# Reading an antibody interface with YjaB, one variant at a time

A leucine in a loop of the target sat where the antibody's two chains met, touched by side chains from both. That target was YjaB, a putative N-acetyltransferase from Cyclobacteriaceae.

Target sequence: MIIQNNEPSSYPELLEIWEASVRATHDFLTEEKILEIRQIIIESDVFSQVDLYIFQSVEGLKLGFLGLSLEKIEMLFIHPDFRGLGIGKHLTQFAIIHKKITKVEVNEQNHQAVNFYKKMGFKVVNRKPLDDLGNPFPILQLEVETL

Starting antibody Fv: VH: QVQLPESGPRLVKPSETLSLTCSVSGESIRRFGTGWTWIRQHPGKGLEWIGNIFSSGKTNYSPSLKTRLTISIDTSKNQFYLRLNSATAADTAVYYCARLLLIFRGWYEYEMAFDVWGQGTTVTVSS VL: DIVMTQSPLSLPVTPGEPASISCRSSQSLEKSDGDNYLDWYLQKPGQSPQLLIYLASNRFSGVPDRFSGSGSGTYFTLKISRVEAEDVGVYYCMQPYVFPFTFGQGTKVEIK

Folding the sequences together gives this model.
């Protein structure tokens, strides 16, 4: 079930889900790099900048989370031990149907994320060849209609 | 187009509080991945970072100013503020607001910089 | 606090010639993946600062390719391959490696 929880006391568990997810998908990351990214997430207060929705088991185990800004999906993380159970689909459908958040931005090079959102019904509506600082990492802007 | 006009009194008396406003136009002050920053420049001198605030109200302050410094935010007005108590002549400067833009890529890399600056406002602390 | 030291503090230049500014930090600005958290800003006469370079070597959007940044650890360089009249102003290095963020004292570039 999906529970809204914006309390800072939840942030350590969300960081654990993020960490487990990136370790499972990015085996080139060193322990030192992971700690550095954890630190910037904390120092920049990123979790306070989104509305947080946690997918929990009936026993209260946190299996994944969704972070929404006013306009788009900013975060979607599934604990790797619970992949393949449709949790990412469920959280994305919750964003679209219940929160009316129909936009996401994905780096073009992140083919897995691009394919995931296309399977969820998102379509590319714009491409930015440079990110907002001018780095040549193209960004796809994807949207879905909520008929 | 994002713009960050600074405003406030140009003359402050010693021992009084220096108070400035930065108005954010062209985007929401709640934009994800942003920090809102005060930077000053003393006459004939370089730039000094004062501190920043995130939309949550969380702050980081320059240690040399921390005991006199308050940075606050009002997201409903799309503004953030500088208060510097017990002003002295040493606080005479041009004050800039700036956006700290933070971009995560895949949530395992990041980049950040001050990409938007206000025009600056001169504050003189004098009797 | 990380101290940032620039050299030279004043740099008279001839248009069409190269220019080079150095910045030294009191501790390494390099993080574990080799990225160096060092920015360069330009303040043109009568203007507010503007971003030129971030992560030591990445040009900000719209910055001409005659500007380049390099360096790692504690020593960094900004180069202008062919100086133009609009490049005059004060150049600052700044570290966003750790709070408090700190600037170098500035290098004034002017046409001689």
């Amino acid at each position: 079930m999906i529970i809204q929880n914006n309390e800072p006391s939840s942030y350590p568990e969300l960081l654990e889900i993020w960490e487990a997810s990136v370790r499972a998908t990015h085996d080139f990351l060193t322990e030192e790099k992971i700690l550095e990214i954890r630190q910037i997430i904390i120092e920049s207060d990123v979790f306070s900048q989104v509305d947080l929705y946690i997918f929990q088991s009936v026993e209260g185990l946190k299996l994944g989370f969704l972070g929404l800004s006013l306009e788009k999906i900013e975060m979607l993380f599934i604990h790797p031990d619970f992949r393949g159970l449709g949790i990412g689909k469920h959280l994305t459908q919750f964003a679209i149907i219940h929160k009316k958040i129909t936009k996401v931005e994905v780096n073009e090079q992140n083919h897995q994320a691009v394919n995931f959102y296309k399977k969820m019904g998102f379509k590319v509506v714009n491409r930015k060849p440079l990110d907002d600082l001018g780095n040549p990492f193209p960004i796809l802007q994807l949207e879905v209609e909520t008929l | 187009q994002v713009q960050l006009p600074e405003s406030g009194p140009r003359l402050v008396k010693p021992s009084e509080t220096l108070s400035l406003t930065c108005s954010v136009s062209g985007e929401s002050i709640r934009r994800f991945g942003t920090g809102w920053t005060w930077i000053r420049q003393h006459p004939g001198k370089g730039l000094e970072w004062i501190g920043n605030i995130f939309s949550s109200g969380k702050t980081n302050y320059s240690p040399s100013l921390k005991t006199r410094l308050t940075i606050s935010i009002d997201t409903s007005k799309n503004q953030f503020y500088l208060r510097l108590n017990s002003a002295t002549a040493a606080d005479t400067a041009v004050y800039y607001c700036a956006r700290l833009l933070l971009i995560f890529r895949g949530w395992y890399e990041y980049e950040m910089a001050f990409d938007v600056w206000g025009q600056g406002t001169t504050v003189t602390v004098s009797s | 606090d990380i101290v940032m030291t620039q050299s030279p503090l004043s740099l008279p230049v001839t248009p069409g010639e190269p220019a080079s500014i150095s910045c030294r930090s009191s501790q390494s600005l390099e993080k574990s993946d080799g990225d160096n958290y060092l920015d360069w800003y330009l303040q043109k006469p009568g203007q507010s600062p503007q971003l030129l370079i971030y992560l030591a070597s990445n040009r900000f959007s719209g910055v001409p390719d005659r500007f380049s940044g390099s360096g790692s650890g504690t020593y960094f360089t900004l180069k202008i391959s062919r100086v133009e009249a609009e490049d005059v102003g004060v150049y600052y290095c700044m570290q966003p490696y750790v709070f408090p963020f700190t600037f170098g004292q500035g290098t004034k570039v002017e046409i001689k």

Every structure and outcome here came from computation, not from an assay. Antibody residues are marked HC (heavy chain) or LC (light chain) and numbered sequentially along each chain; unmarked residues belong to the target. Each variant was compared with the reference, the best design up to that point.

The leucine was L133, preceded by the acidic D131 and D132. Elsewhere, HC W107 lay against a hydrophobic patch of I41, V46, M75 and F77, CDR-H2 met the stretch from I42 to S48, and CDR-L1 faced the charged helix residues E32, K33 and E36.

## The L133 loop and the edges of the site

HC R30Y/F54L/R105Q/A113F made predicted affinity much lower. HC R105 had formed a salt bridge with D131 and rested against N107 and F137, whereas the glutamine only grazed I139. HC Y30 left L70, HC L54 no longer reached E43, and the HC R31 salt bridge to D132 disappeared. Any of these losses could have contributed.

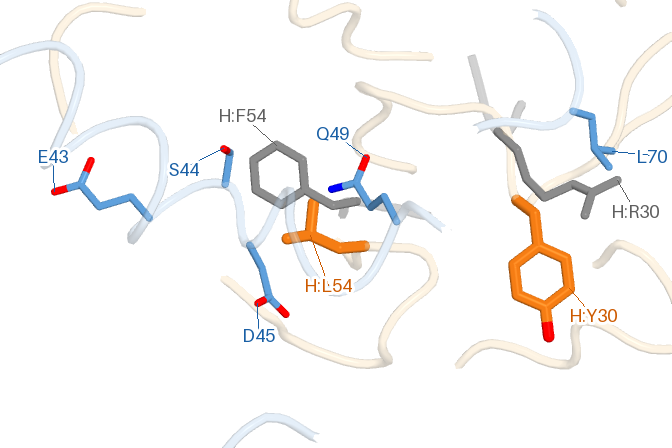
HC F54L and HC R30Y near E43, S44, D45 and L70, with old side chains gray, new ones orange and target residues blue. Each close-up shows one of several predicted models, with close polar atoms joined by dashes; only those that persist from model to model count as bonds in the text.

Computed binding went down with HC E111Q and LC K31Y. The glutamine removed a negative charge near D131 and kept the hydrogen bond to N135, but gave up contact with L133. LC Y31 still met E36, although without the lysine's complementary charge, and LC Y54 lost its bond to the N135 backbone.

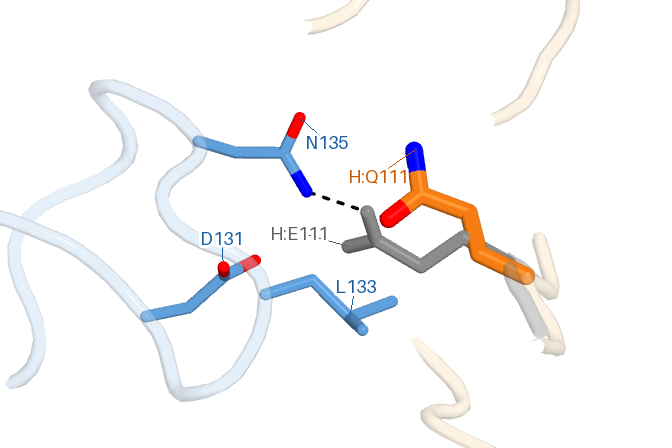
HC E111Q beside D131, L133 and N135.

HC E111Q/M112Q was predicted to be neutral, and the reference stayed unchanged. HC Q111 behaved as before, while HC Q112 lost only a marginal contact with L133. The comparison pointed toward LC K31Y as the previous variant's liability, although that mutation was never tested alone.

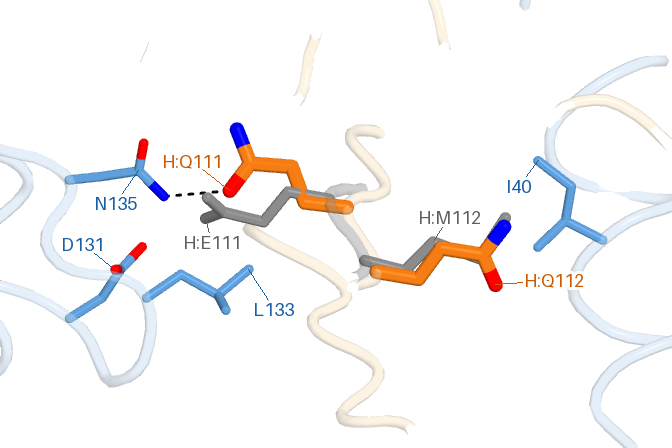
HC E111Q/M112Q with I40, D131, L133 and N135.

With HC L101K/Y110W, predicted affinity was lower. The lysine gained a salt bridge to D132, but HC R31 lost its own and lay near the like-charged K72. HC W110 covered I37 and I40, as the tyrosine had. The added charge may simply have displaced an existing partner of D132.

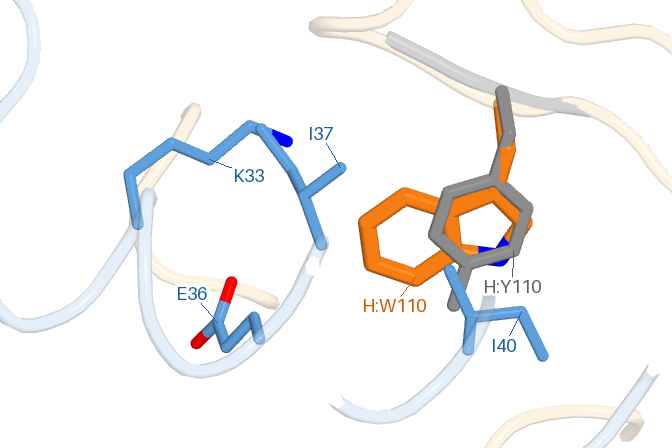
HC Y110W facing K33, E36, I37 and I40.

Combining HC R30N/R31W/F54M with LC S61A was predicted to be strongly deleterious. The replaced arginines had touched L70 and paired with D132. The complex could not be modelled reliably, so the new contacts and the cause of the drop remained unknown.

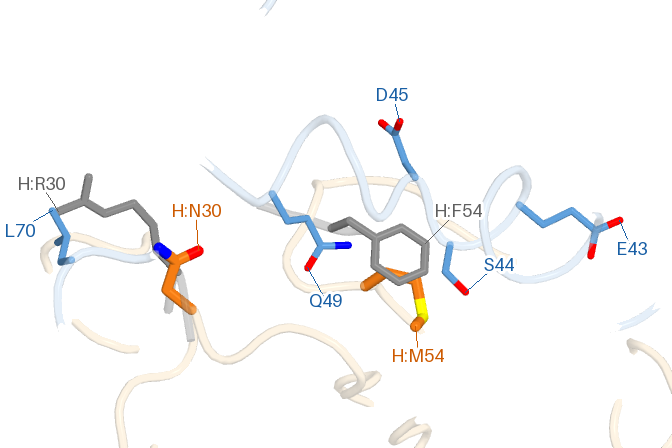
HC F54M and HC R30N with E43, S44, D45 and L70.

## CDR-H3 and the neighbouring aromatics

Computed binding went up with HC R105L/G106D. The leucine kept contact with F137 while giving up the salt bridge to D131. HC G106 had only skimmed the target, but the aspartate hydrogen-bonded to N107 and also leaned on F137. These additions plausibly outweighed the lost ion pair, though the two mutations were not separated. Both were carried forward in the new reference.

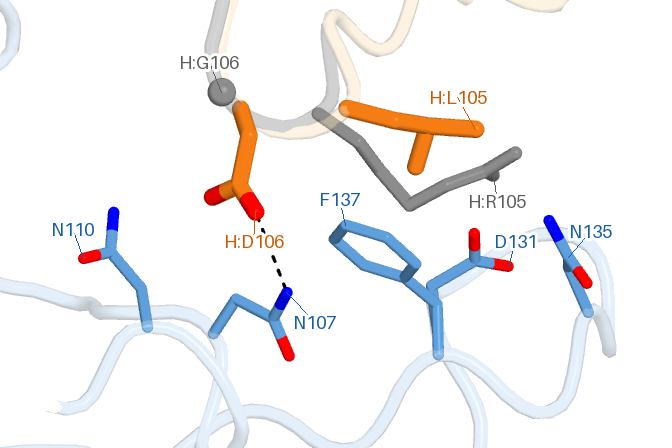
HC R105L/G106D among N107, D131, N135 and F137.

Predicted affinity was much lower for HC F32Y/Y108F/D115E with LC D33H. HC Y32 lost the phenylalanine's contacts with V50 and M75, perhaps because a hydroxyl fitted poorly against nonpolar side chains. HC F108 lost F28, and LC H33 lacked the aspartate's salt bridge to K33. Closer contact between HC E115 and L133 did not compensate.

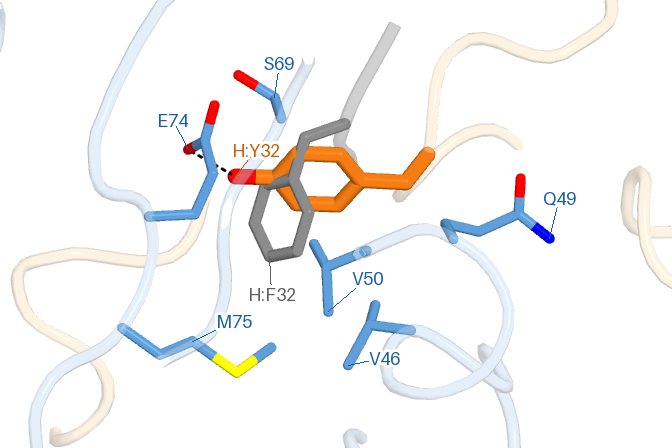
HC F32Y with V46, Q49, V50, E74 and M75.

HC F54L/Y108K/Y110E plus LC R59K sent computed binding sharply down. In the reference, HC Y108 had covered H26, F28 and L29, and HC Y110 had covered I37 and I40. Placing charges on such largely hydrophobic surfaces was probably costly, but no dependable binding geometry emerged to support that explanation.

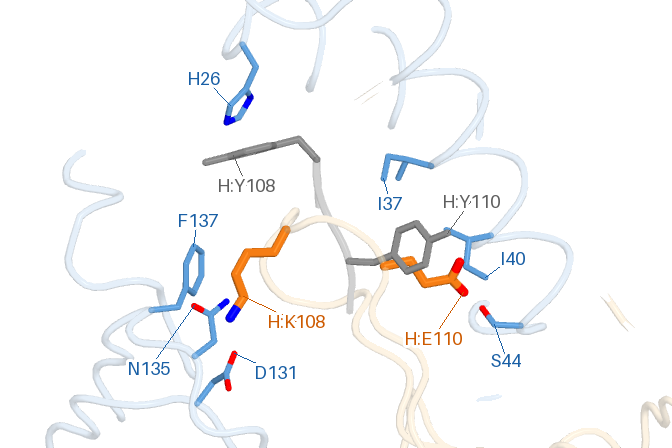
HC Y108K/Y110E, overlaid on the reference pose, near H26, I37 and I40.

## CDR-H2, CDR-L1 and the surrounding contacts

HC T34Q/F54M/S55G/K58R was predicted to be highly deleterious. HC R58 touched E43 and D45 but lacked the lysine's hydrogen bond to the I42 backbone. HC M54 stayed on S44, while HC positions 34 and 55 lost faint contacts with Q49. These modest changes did not fully explain so large a drop.

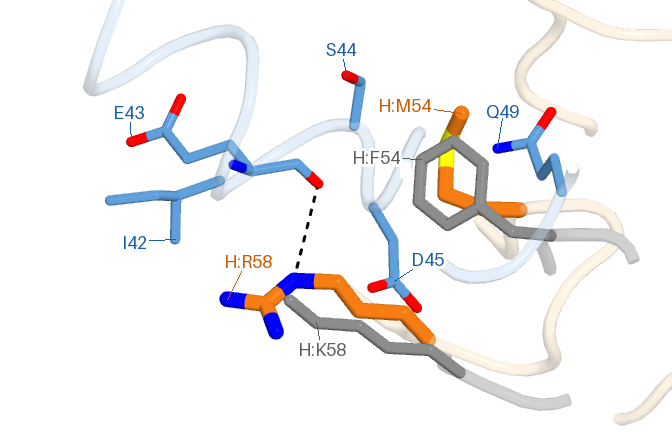
HC K58R and HC F54M along I42, E43, S44 and D45.

For HC L105W with LC S32K, predicted affinity was lower. The tryptophan kept F137, reached N135 and hydrogen-bonded to D131, yet neighbouring HC D106 lost F137. LC K32 also forfeited the serine's hydrogen bonds to E36 and formed no salt bridge, despite its acidic surroundings.

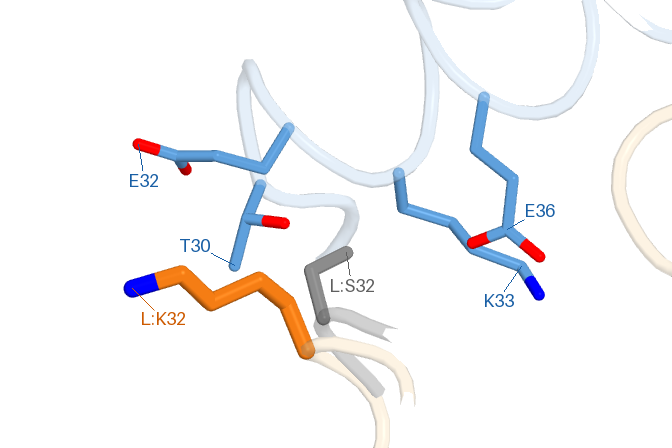
LC S32K near T30, E32, K33 and E36.

Computed binding fell with HC F54L/L101R. HC L54 still touched S44, while HC R101 exchanged the leucine's contact with L133 for a salt bridge to D132, and HC I103 lost D131. As with lysine at HC position 101, a new ion pair was not enough to improve the variant.

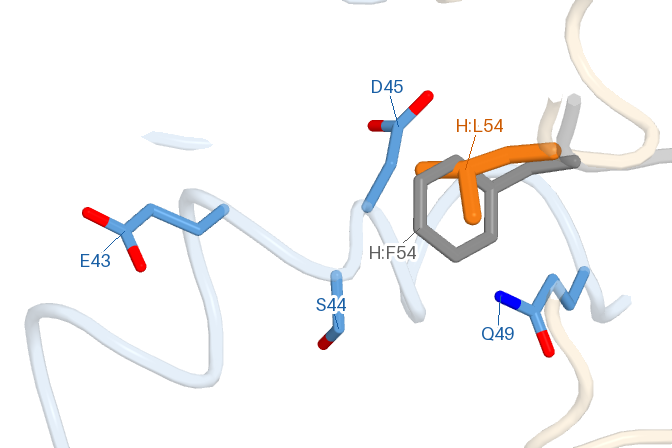
HC F54L beside E43, S44, D45 and Q49.

HC F32H/L101F/D106P together with LC Y37D gave far lower predicted affinity. Histidine made the ring that had faced V46, V50 and M75 more polar, and proline removed the side chain that had bonded to N107. The antibody's placement was too uncertain to reveal what replaced those contacts.

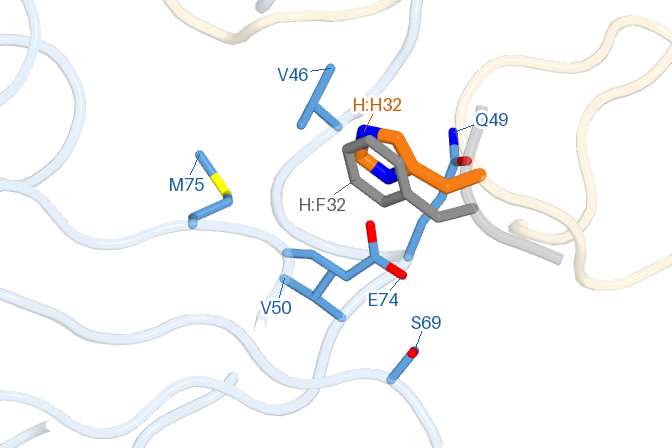
HC F32H with V46, Q49, V50 and M75.

HC F54W/E109S with LC K31L/N58R was predicted to be beneficial. HC W54 kept S44 and added a hydrogen bond to the E43 backbone, something a phenylalanine ring cannot donate. HC S109 hydrogen-bonded to K33, which the glutamate had scarcely reached. LC L31 extended the lysine's contact with E36 to E32 and K33, and LC R58 bonded to N135 from a previously unengaged position.

Every mutated position gained something, so none could take sole credit. All four mutations joined the reference.

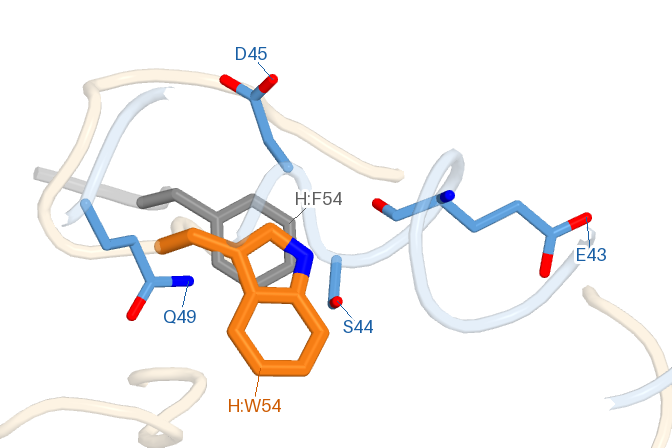
HC F54W next to E43, S44, D45 and Q49.

## The hydrophobic patch and its polar rim

Computed binding dropped steeply with HC L101R/W107I. HC W107 had spanned I41, V46, M75 and F77, with its backbone bonded to W18; the isoleucine touched only H26. HC R101 again traded L133 for D132. Because the earlier variant containing HC L101R had suffered less, losing the broad indole ring was the likelier source of the extra damage.

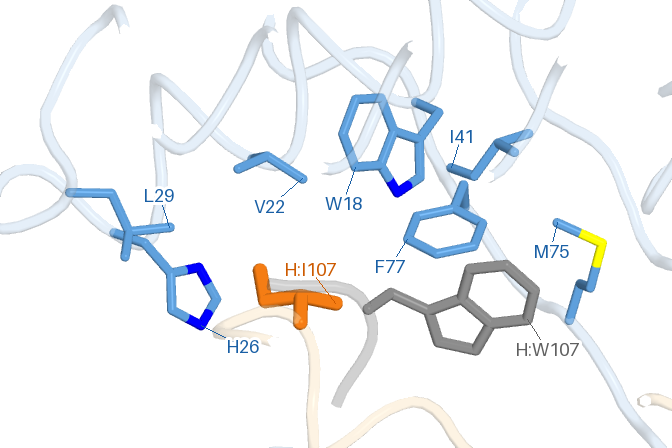
HC W107I with W18, H26, I41, M75 and F77.

Predicted affinity was far lower with HC R30F/F104Y/E111Y and LC S32G. HC Y104 gained hydrogen bonds to S44 and the I40 backbone but lost nonpolar contact with I40 and V46. HC Y111 replaced charge repulsion at D131 with a hydrogen bond. Meanwhile, HC F30 left L70, and LC G32 lost the serine's bonds to T30 and E32. The new polar contacts apparently could not repay these losses.

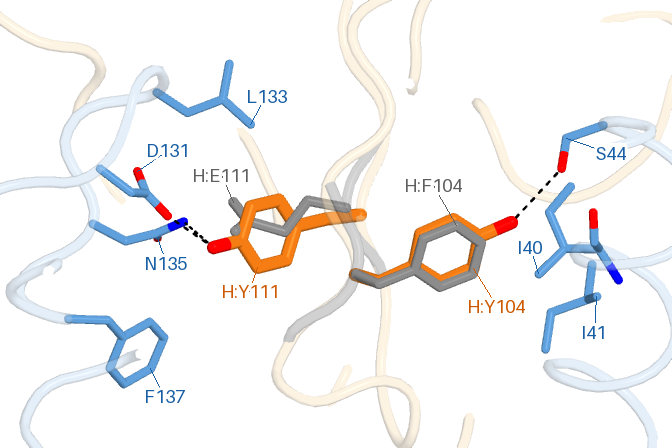
HC E111Y and HC F104Y with I40, I41, S44, D131 and N135.

HC W54Y/L105P was predicted to be deleterious. The tyrosine preserved the bond to the E43 backbone, and the proline still met F137, so their own contacts explained little. Nearby, HC D106 lost F137 and HC S56 no longer rested against D45 and S48, possibly reflecting altered loop shapes.

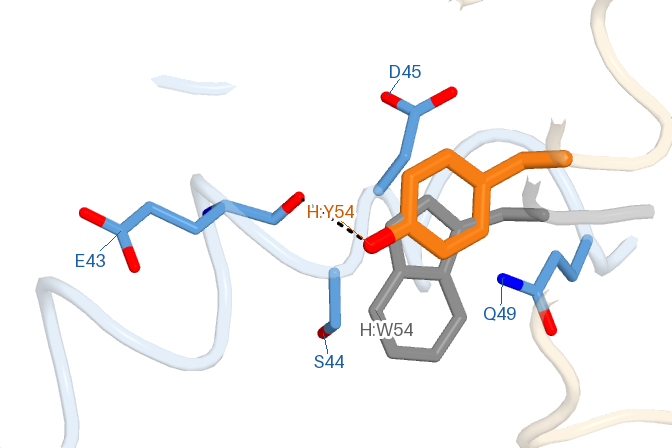
HC W54Y alongside E43, S44, D45 and Q49.

With HC N60Q/E111Q and LC E30Q/Y97K, computed binding went down. HC Q60 gained a bond to the E43 backbone, but HC Q111 lost N135, LC K97 lost the tyrosine's contact with E36, and LC Q30 no longer brushed E32. Hydrogen bonds from HC S109 to K33 and HC Y110 to E36 also vanished, suggesting a looser fit along that helix.

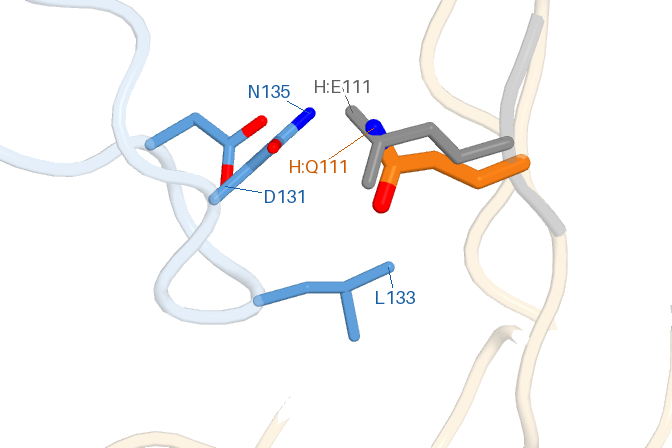
HC E111Q near D131, L133 and N135.

## The interface as a whole

The best design carried HC F54W/R105L/G106D/E109S and LC K31L/N58R, and its predicted affinity was much higher than that of the starting antibody.

Final antibody Fv: VH: QVQLPESGPRLVKPSETLSLTCSVSGESIRRFGTGWTWIRQHPGKGLEWIGNIWSSGKTNYSPSLKTRLTISIDTSKNQFYLRLNSATAADTAVYYCARLLLIFLDWYSYEMAFDVWGQGTTVTVSS VL: DIVMTQSPLSLPVTPGEPASISCRSSQSLELSDGDNYLDWYLQKPGQSPQLLIYLASRRFSGVPDRFSGSGSGTYFTLKISRVEAEDVGVYYCMQPYVFPFTFGQGTKVEIK

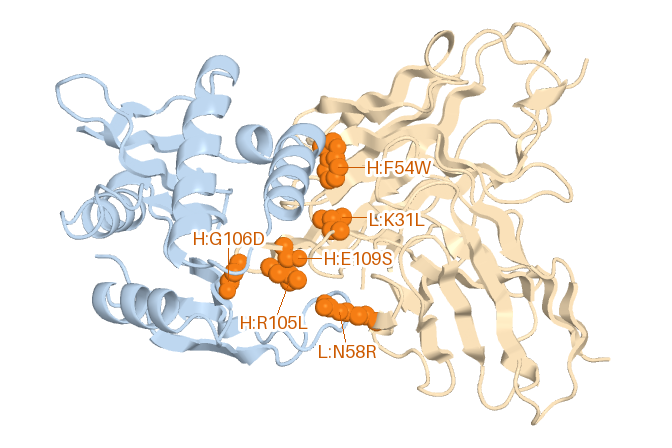
The final complex, with the target pale blue, the antibody pale orange and side chains that differed from the start as orange spheres.

The predictions favored large aromatics on the target's hydrophobic surfaces: HC W107 over I41, V46, M75 and F77, supported by HC F32, HC F104, HC Y108 and HC Y110. Around them, they favored a leucine and aspartate at HC 105 and 106 near F137 and N107, a tryptophan at HC 54 bonding to the E43 backbone, and a leucine at HC 101 against L133. At the rim, the preferred combination placed a small hydrogen-bonding side chain at HC 109, an aliphatic one at LC 31 and a long donor for N135 at LC 58.

The predictions disfavored variants that shrank the central aromatics or made them more polar, put a positive charge at HC 101, or replaced HC R30 or LC S32. Since mutations always came in groups, these remained patterns rather than single-residue rules. Overall, the predictions favored adding polar contacts at the rim while keeping the central hydrophobic packing intact.